The target was an HTH marR-type domain-containing protein.

Target sequence: MNTGYLLMNISKQMKYQLNQALLQQGLTVQQWAVIQQLAQQIPLTAVTLSARLDMDKPTLSGIIRRLLDKQLIEKTSNPDDKRSQLLSLTDAGMTAAAAGKQTSDDLLDHVLGDLSPAEQTTLNHLLTKINASKETL

Starting nanobody, numbered sequentially along the chain: EVQLVESGGGLVQPGGSLTLSCAASGFISDFDLMAWYRQAPGKKRELVAYITSDGSTGYMKSVKGRFTISRDNAKNSVYLQMNSLRAEDTAVYYCAAVRFGSGTAYWGQGTLVTVSS

In silico complex, binder last:
Amino acid sequence: MNTGYLLMNISKQMKYQLNQALLQQGLTVQQWAVIQQLAQQIPLTAVTLSARLDMDKPTLSGIIRRLLDKQLIEKTSNPDDKRSQLLSLTDAGMTAAAAGKQTSDDLLDHVLGDLSPAEQTTLNHLLTKINASKETL
Amino acid sequence: EVQLVESGGGLVQPGGSLTLSCAASGFISDFDLMAWYRQAPGKKRELVAYITSDGSTGYMKSVKGRFTISRDNAKNSVYLQMNSLRAEDTAVYYCAAVRFGSGTAYWGQGTLVTVSS
């Protein structure tokens, strides 16, 4: 079993488990991805979100609408540019972000639980090295 | 419009246990998420544990295995069982409730937990 196959399989399992856990909180993984970007407490435009999430505009527009309907996010005017709107978390959205972070952290602890702290550090170093070689894509 | 009232805080020695209770003025089944937060002096409020309407739970790393969140829909109450308490668990503990579609989290007034020898 080679490294590439292992990475793909682990990633697939992590995405599946995260989606199942988030659905129990009433969120999809895509909704969670938007909430996580906004949890940095920096209001963002939809254009910036589309770029950061590598998500096409129709898909993102649907996710934003669903989050607005749930009142987990809100739109505000951009004081520096009236033509754009900023998106930010509501109080409910901040609570959802904190709960989702605990879910994500618990999943990561489970996935990495058989590794010692030293092994986890080595793994992070190796994955960072691999990821840096892809930054020119 | 929704009121949350915490109780059960107090002074306890390291290694001790406490049970916090949060009574809601409405049905807790109407909330998507019930949570316990805490705030130590000079620190930001942090999420300790949450429980969803379908019973799924989550915990912050430092309390996992020591704290248990639970709910009783018939009593409209949420509980936090705290075992193996440590000095760093000293904080004001807050109950919070979130209903998707409201945009606002509802908060209790807090109950003080002091862990000191």

Every structure and every effect on binding described here came from computation, not experiment.

## Mutant 1: G103Y

The swap G103Y, in the binder's CDR3, was predicted to weaken binding relative to the starting design. The glycine had only grazed target residues Q71, T90, D91 and A92. With tyrosine, the binder could not be placed reliably, perhaps because the ring had too little room. The starting sequence remained the working design.

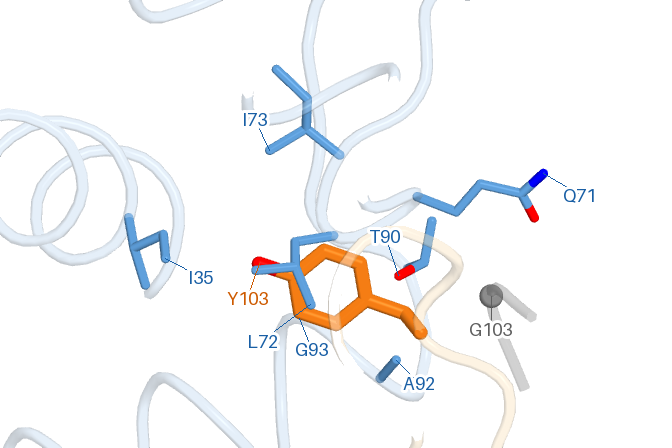
G103Y is laid onto the earlier design's pose, with the old residue gray, the new side chain orange and target residues, including Q71, T90 and A92, blue. The close-ups each come from a single predicted structure, whose polar contacts are dashed; the description keeps to bonds found in a majority of the models.

## Mutant 2: Y50F

Predicted binding was greatly improved by Y50F in CDR2. The tyrosine had packed against target Q25, A99 and Q102 and hydrogen-bonded to target Q25 and T103. Phenylalanine gave up those bonds but kept the packing, and binder G103 gained a backbone-to-backbone hydrogen bond with target A92.

A hydroxyl must shed water to enter an interface, and its bonds here may not have repaid that cost. This mutant became the working design.

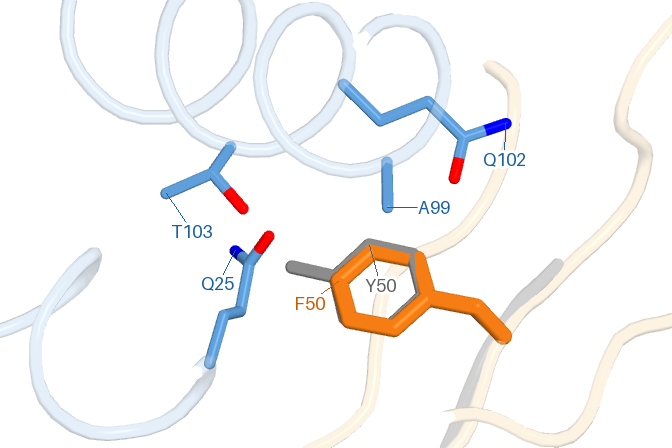
Y50F is shown with target Q25, A99, Q102 and T103.

## Mutant 3: G103L

G103L in CDR3 was predicted to be very harmful and was discarded. In the working design, the glycine backbone hydrogen-bonded to target Q71 and to the backbone of A92. The leucine mutant gave no dependable model of the complex. Such close approach of the main chain probably left little space for a branched side chain.

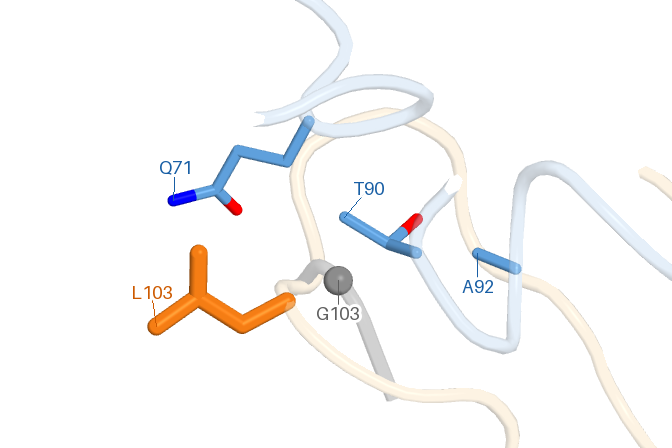
G103L is shown beside target Q71, T90 and A92.

## Mutant 4: G58Q

The CDR2 swap G58Q left predicted binding essentially unchanged. Glycine had scarcely reached target Q102, whereas glutamine lay against Q102, T103 and D106 along a target helix. Elsewhere, binder L33 lost its packing against target T95, which may have offset the gain. The working design stayed as it was.

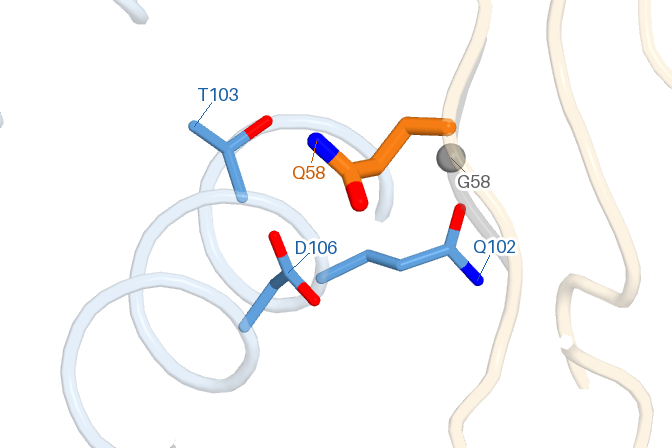
G58Q is shown with target Q102, T103 and D106.

## Mutant 5: S56A, G58I and Y59R

Together, the CDR2 swaps S56A, G58I and Y59R were predicted to weaken binding severely. Binder S56 had packed against and hydrogen-bonded to target Q24, while G58 and Y59 had only brushed target Q102. Alanine removed the bonding hydroxyl, but the mutant's placement was uncertain and no single swap could be blamed. None was kept.

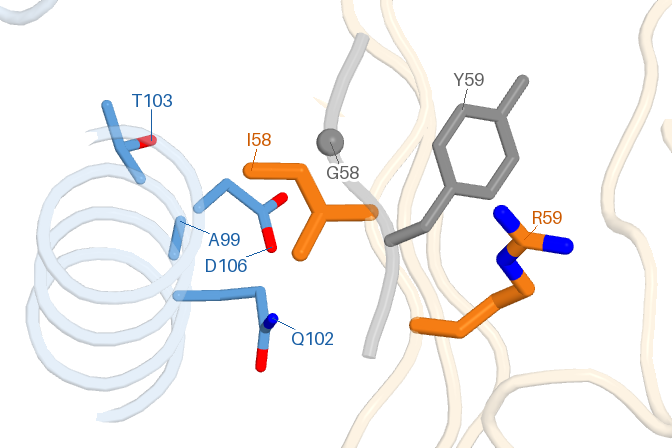
G58I and Y59R are shown near target A99, Q102, T103 and D106.

## Mutant 6: S56R

S56R in CDR2 was predicted to be deleterious. Like serine, arginine packed against target Q24 and hydrogen-bonded to it. The losses lay elsewhere: binder L33, T52 and F100 no longer packed against target T95, Q25 and K70, respectively. Accommodating the long side chain may have shifted the binder, and serine was retained.

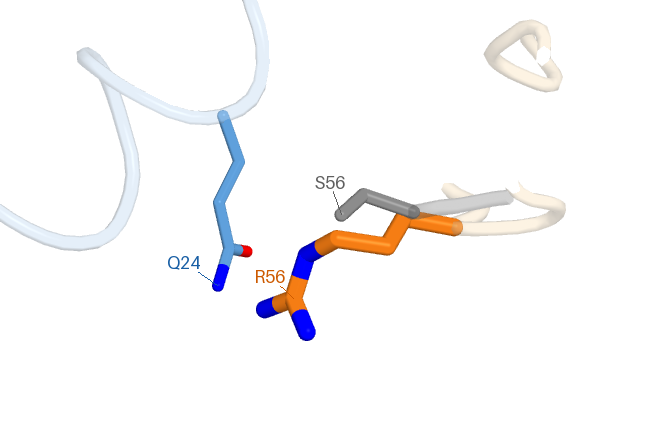
S56R is shown next to target Q24.

## Mutant 7: S56N

At the same position, S56N was predicted to be neutral. Asparagine still rested against target Q24, although the hydrogen bond disappeared. Since arginine had kept that bond and fared worse, compact size seemed to matter more here than the bond itself. The working design was not altered.

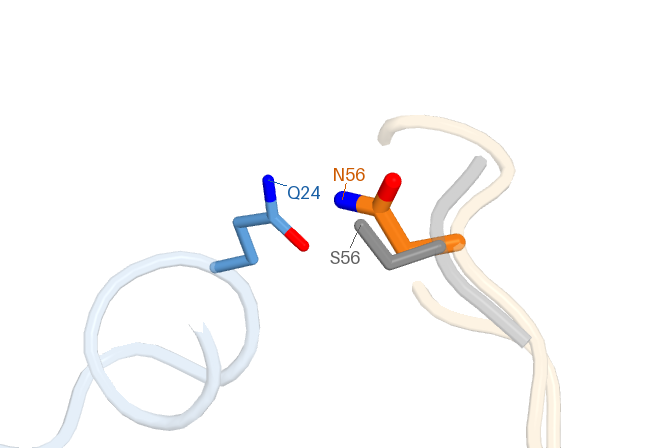
S56N is shown next to target Q24.

## Mutant 8: F50T

Predicted binding was sharply reduced by F50T in CDR2. The phenylalanine had spanned target Q25, A99 and Q102, and with threonine no trustworthy binding arrangement emerged. A short, branched side chain probably could not fill the space that both aromatic residues had occupied. Phenylalanine stayed.

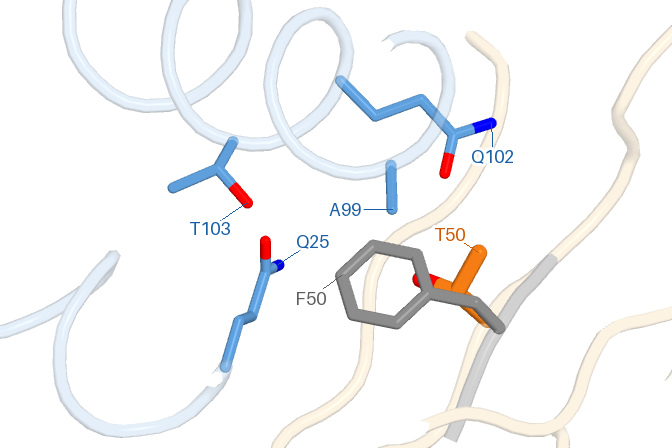
F50T is shown among target Q25, A99, Q102 and T103.

## Mutant 9: F100K

The CDR3 swap F100K was predicted to be strongly deleterious and was dropped. The ring had rested on target loop residues G26, K70 and L72. The mutant's contacts could not be established, but a flexible, charged lysine would plausibly cover that surface poorly and might be repelled by target K70.

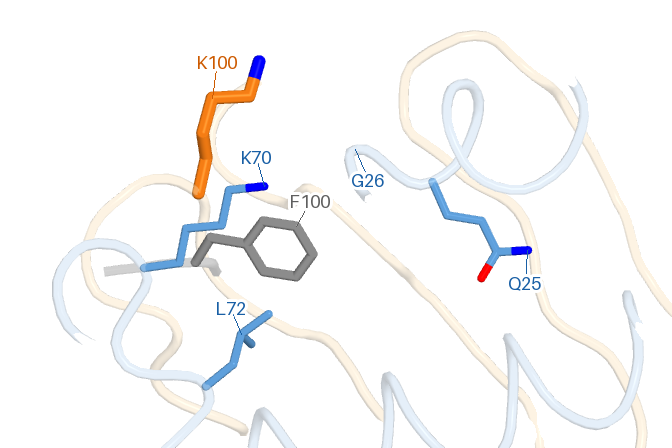
F100K is laid onto the earlier design's pose, near target Q25, G26, K70 and L72.

## Mutant 10: G103Y

G103Y, now made in the design carrying F50, was predicted to weaken binding greatly. Tyrosine packed against target Q71 and T90 and formed a main-chain hydrogen bond with D91, in place of glycine's bonds to Q71 and A92. A backbone bond to target Q71 passed from binder G101 to S102, and binder L33 lost its packing against target T95.

The loop apparently had to adjust to admit the ring, at a cost the new contacts did not cover. Glycine was again retained.

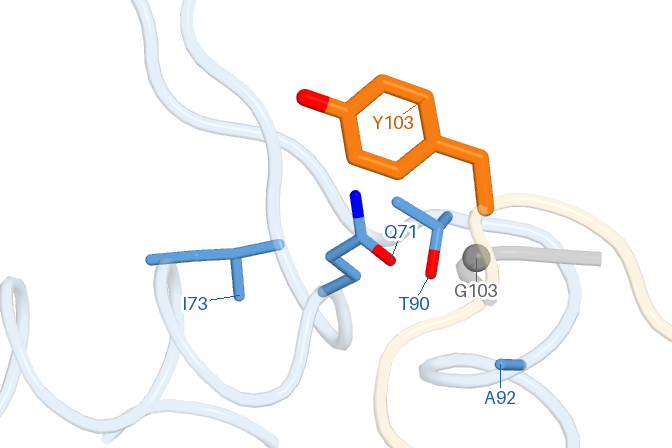
G103Y is shown with target Q71, I73, T90 and A92.

## Mutant 11: S56T, G58A and S102G

Combining S56T and G58A in CDR2 with S102G in CDR3 greatly reduced predicted binding. Binder S56 had hydrogen-bonded to target Q24, while G58 and S102 had made only marginal contact with target Q102 and Q71, respectively. The mutant could not be positioned with confidence, and the old contacts did not explain so large an effect from such modest swaps. All were discarded.

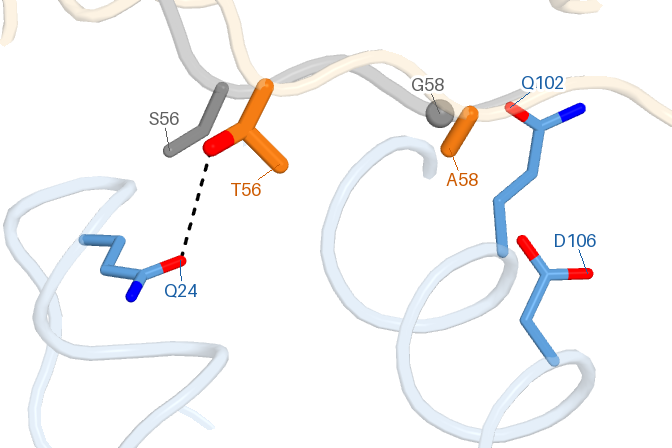
S56T and G58A are shown with target Q24, Q102 and D106.

## Mutant 12: T52L

T52L in CDR2 was predicted to be harmful. Threonine had packed against target Q25, and leucine reached both Q24 and Q25. However, binder F50 lost its packing against Q25, and target K70 lost both its packing with binder F100 and its backbone bond with G101. The larger side chain may have displaced more useful contacts, and it was not adopted.

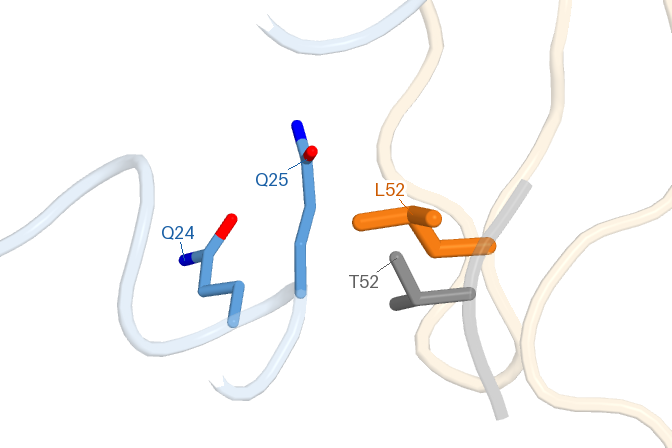
T52L is shown beside target Q24 and Q25.

## Mutant 13: F100Y

F100Y in CDR3 was predicted to strengthen binding. Tyrosine preserved the ring's packing against target G26, K70 and L72 and added a hydrogen bond to the backbone of target Q25. Binder W107 and the backbone of A105 also gained hydrogen bonds to target D91.

Unlike lysine, tyrosine supplied a polar group without sacrificing the ring, which probably suited this loop surface with its accessible backbone. This mutant became the working design.

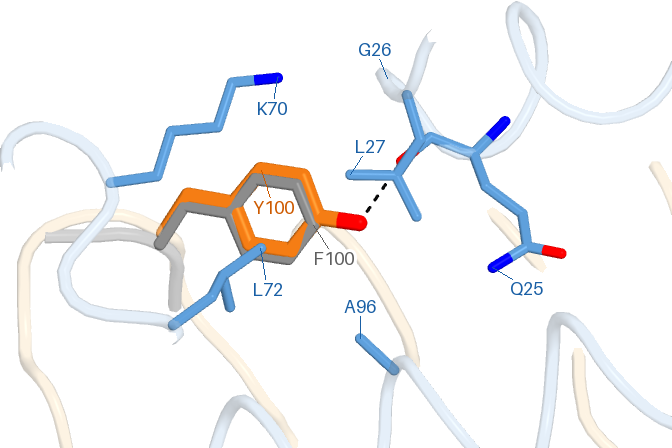
F100Y is shown with target residues including Q25, G26, K70 and L72.

## Mutant 14: G58Q, V98T and T104K

With G58Q in CDR2 and V98T and T104K in CDR3, predicted binding was improved. Q58 again lay along target Q102, T103 and D106, where glycine had made little contact. T98, similar in shape to valine, still packed against target A92 but exchanged packing on T95 for a hydrogen bond to it. K104, like the threonine before it, only skimmed target D91 and A92.

Elsewhere, binder K61 gained packing against target D109, binder L33 lost it against T95 and A96, and binder Y37 lost a hydrogen bond to T95. G58Q alone had been neutral in an earlier design and the other swaps were never isolated, so the credit belonged to the combination. All three entered the working design.

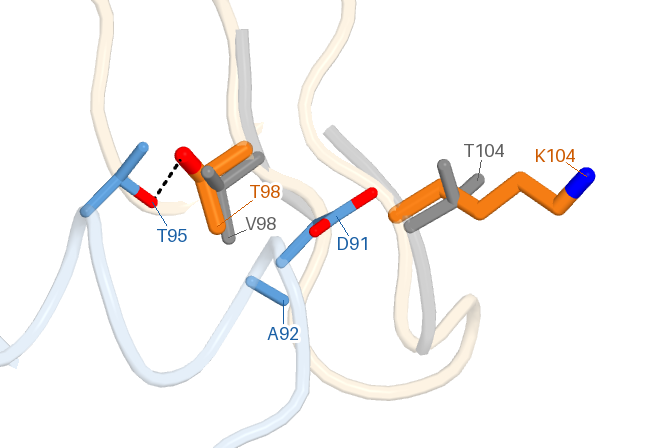
V98T and T104K are shown with target D91, A92 and T95.

## Mutant 15: Y100E, G101L and G103L

The CDR3 swaps Y100E, G101L and G103L were together predicted to be highly deleterious. They removed the ring that had covered target G26, K70 and L72, along with the glycines whose backbones bonded to target Q71, D91 and A92. No reliable complex was obtained. G103L alone had already been very harmful in the predictions, but each swap's share here was unknown, and none was carried forward.

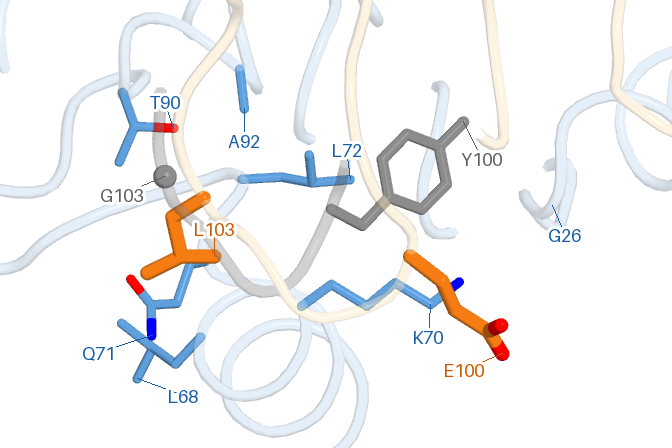
G103L and Y100E are laid onto the earlier design's pose, near target residues including G26, K70, Q71, L72 and A92.

## The final design

The best design was mutant 14, which carried Y50F, G58Q, V98T, F100Y and T104K. Its predicted binding was greatly improved over the start, and its interface was modelled with confidence.

Final sequence: EVQLVESGGGLVQPGGSLTLSCAASGFISDFDLMAWYRQAPGKKRELVAFITSDGSTQYMKSVKGRFTISRDNAKNSVYLQMNSLRAEDTAVYYCAATRYGSGKAYWGQGTLVTVSS

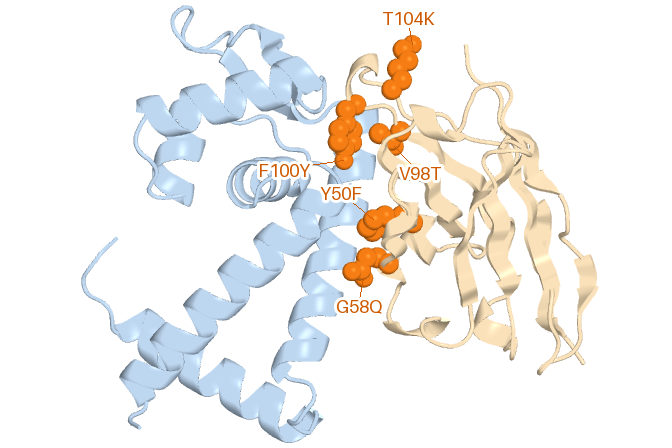
The whole final complex is shown with the target pale blue, the binder pale orange and the side chains that differ from the start as orange spheres.

## What the target wanted from a binder

The predictions favored aromatic rings at binder positions 50 and 100. Phenylalanine did best at 50, against target A99 and Q102. Tyrosine did best at 100, where it covered target G26, K70 and L72 and bonded to the backbone of Q25. Glycine was preferred at binder position 103, probably because it let the main chain approach target D91 and A92. Binder G101 bonded through its backbone to target Q71, though it was never changed alone.

Near target Q24 and Q25, the models favored compact polar residues: threonine at binder position 52 and serine or asparagine at 56. Binder Q58, T98 and K104 were supported only as a set. Framework residues, never varied, completed the interface, with L47 against target A98, A99 and Q102, and K61 and K64 in salt bridges with target D109 and D106, respectively.

The changes to avoid were removing either ring, adding bulk at binder position 103, and placing large side chains at 52 or 56. A swap that kept or added local contacts could still reduce predicted binding, so each had to be judged across the whole interface.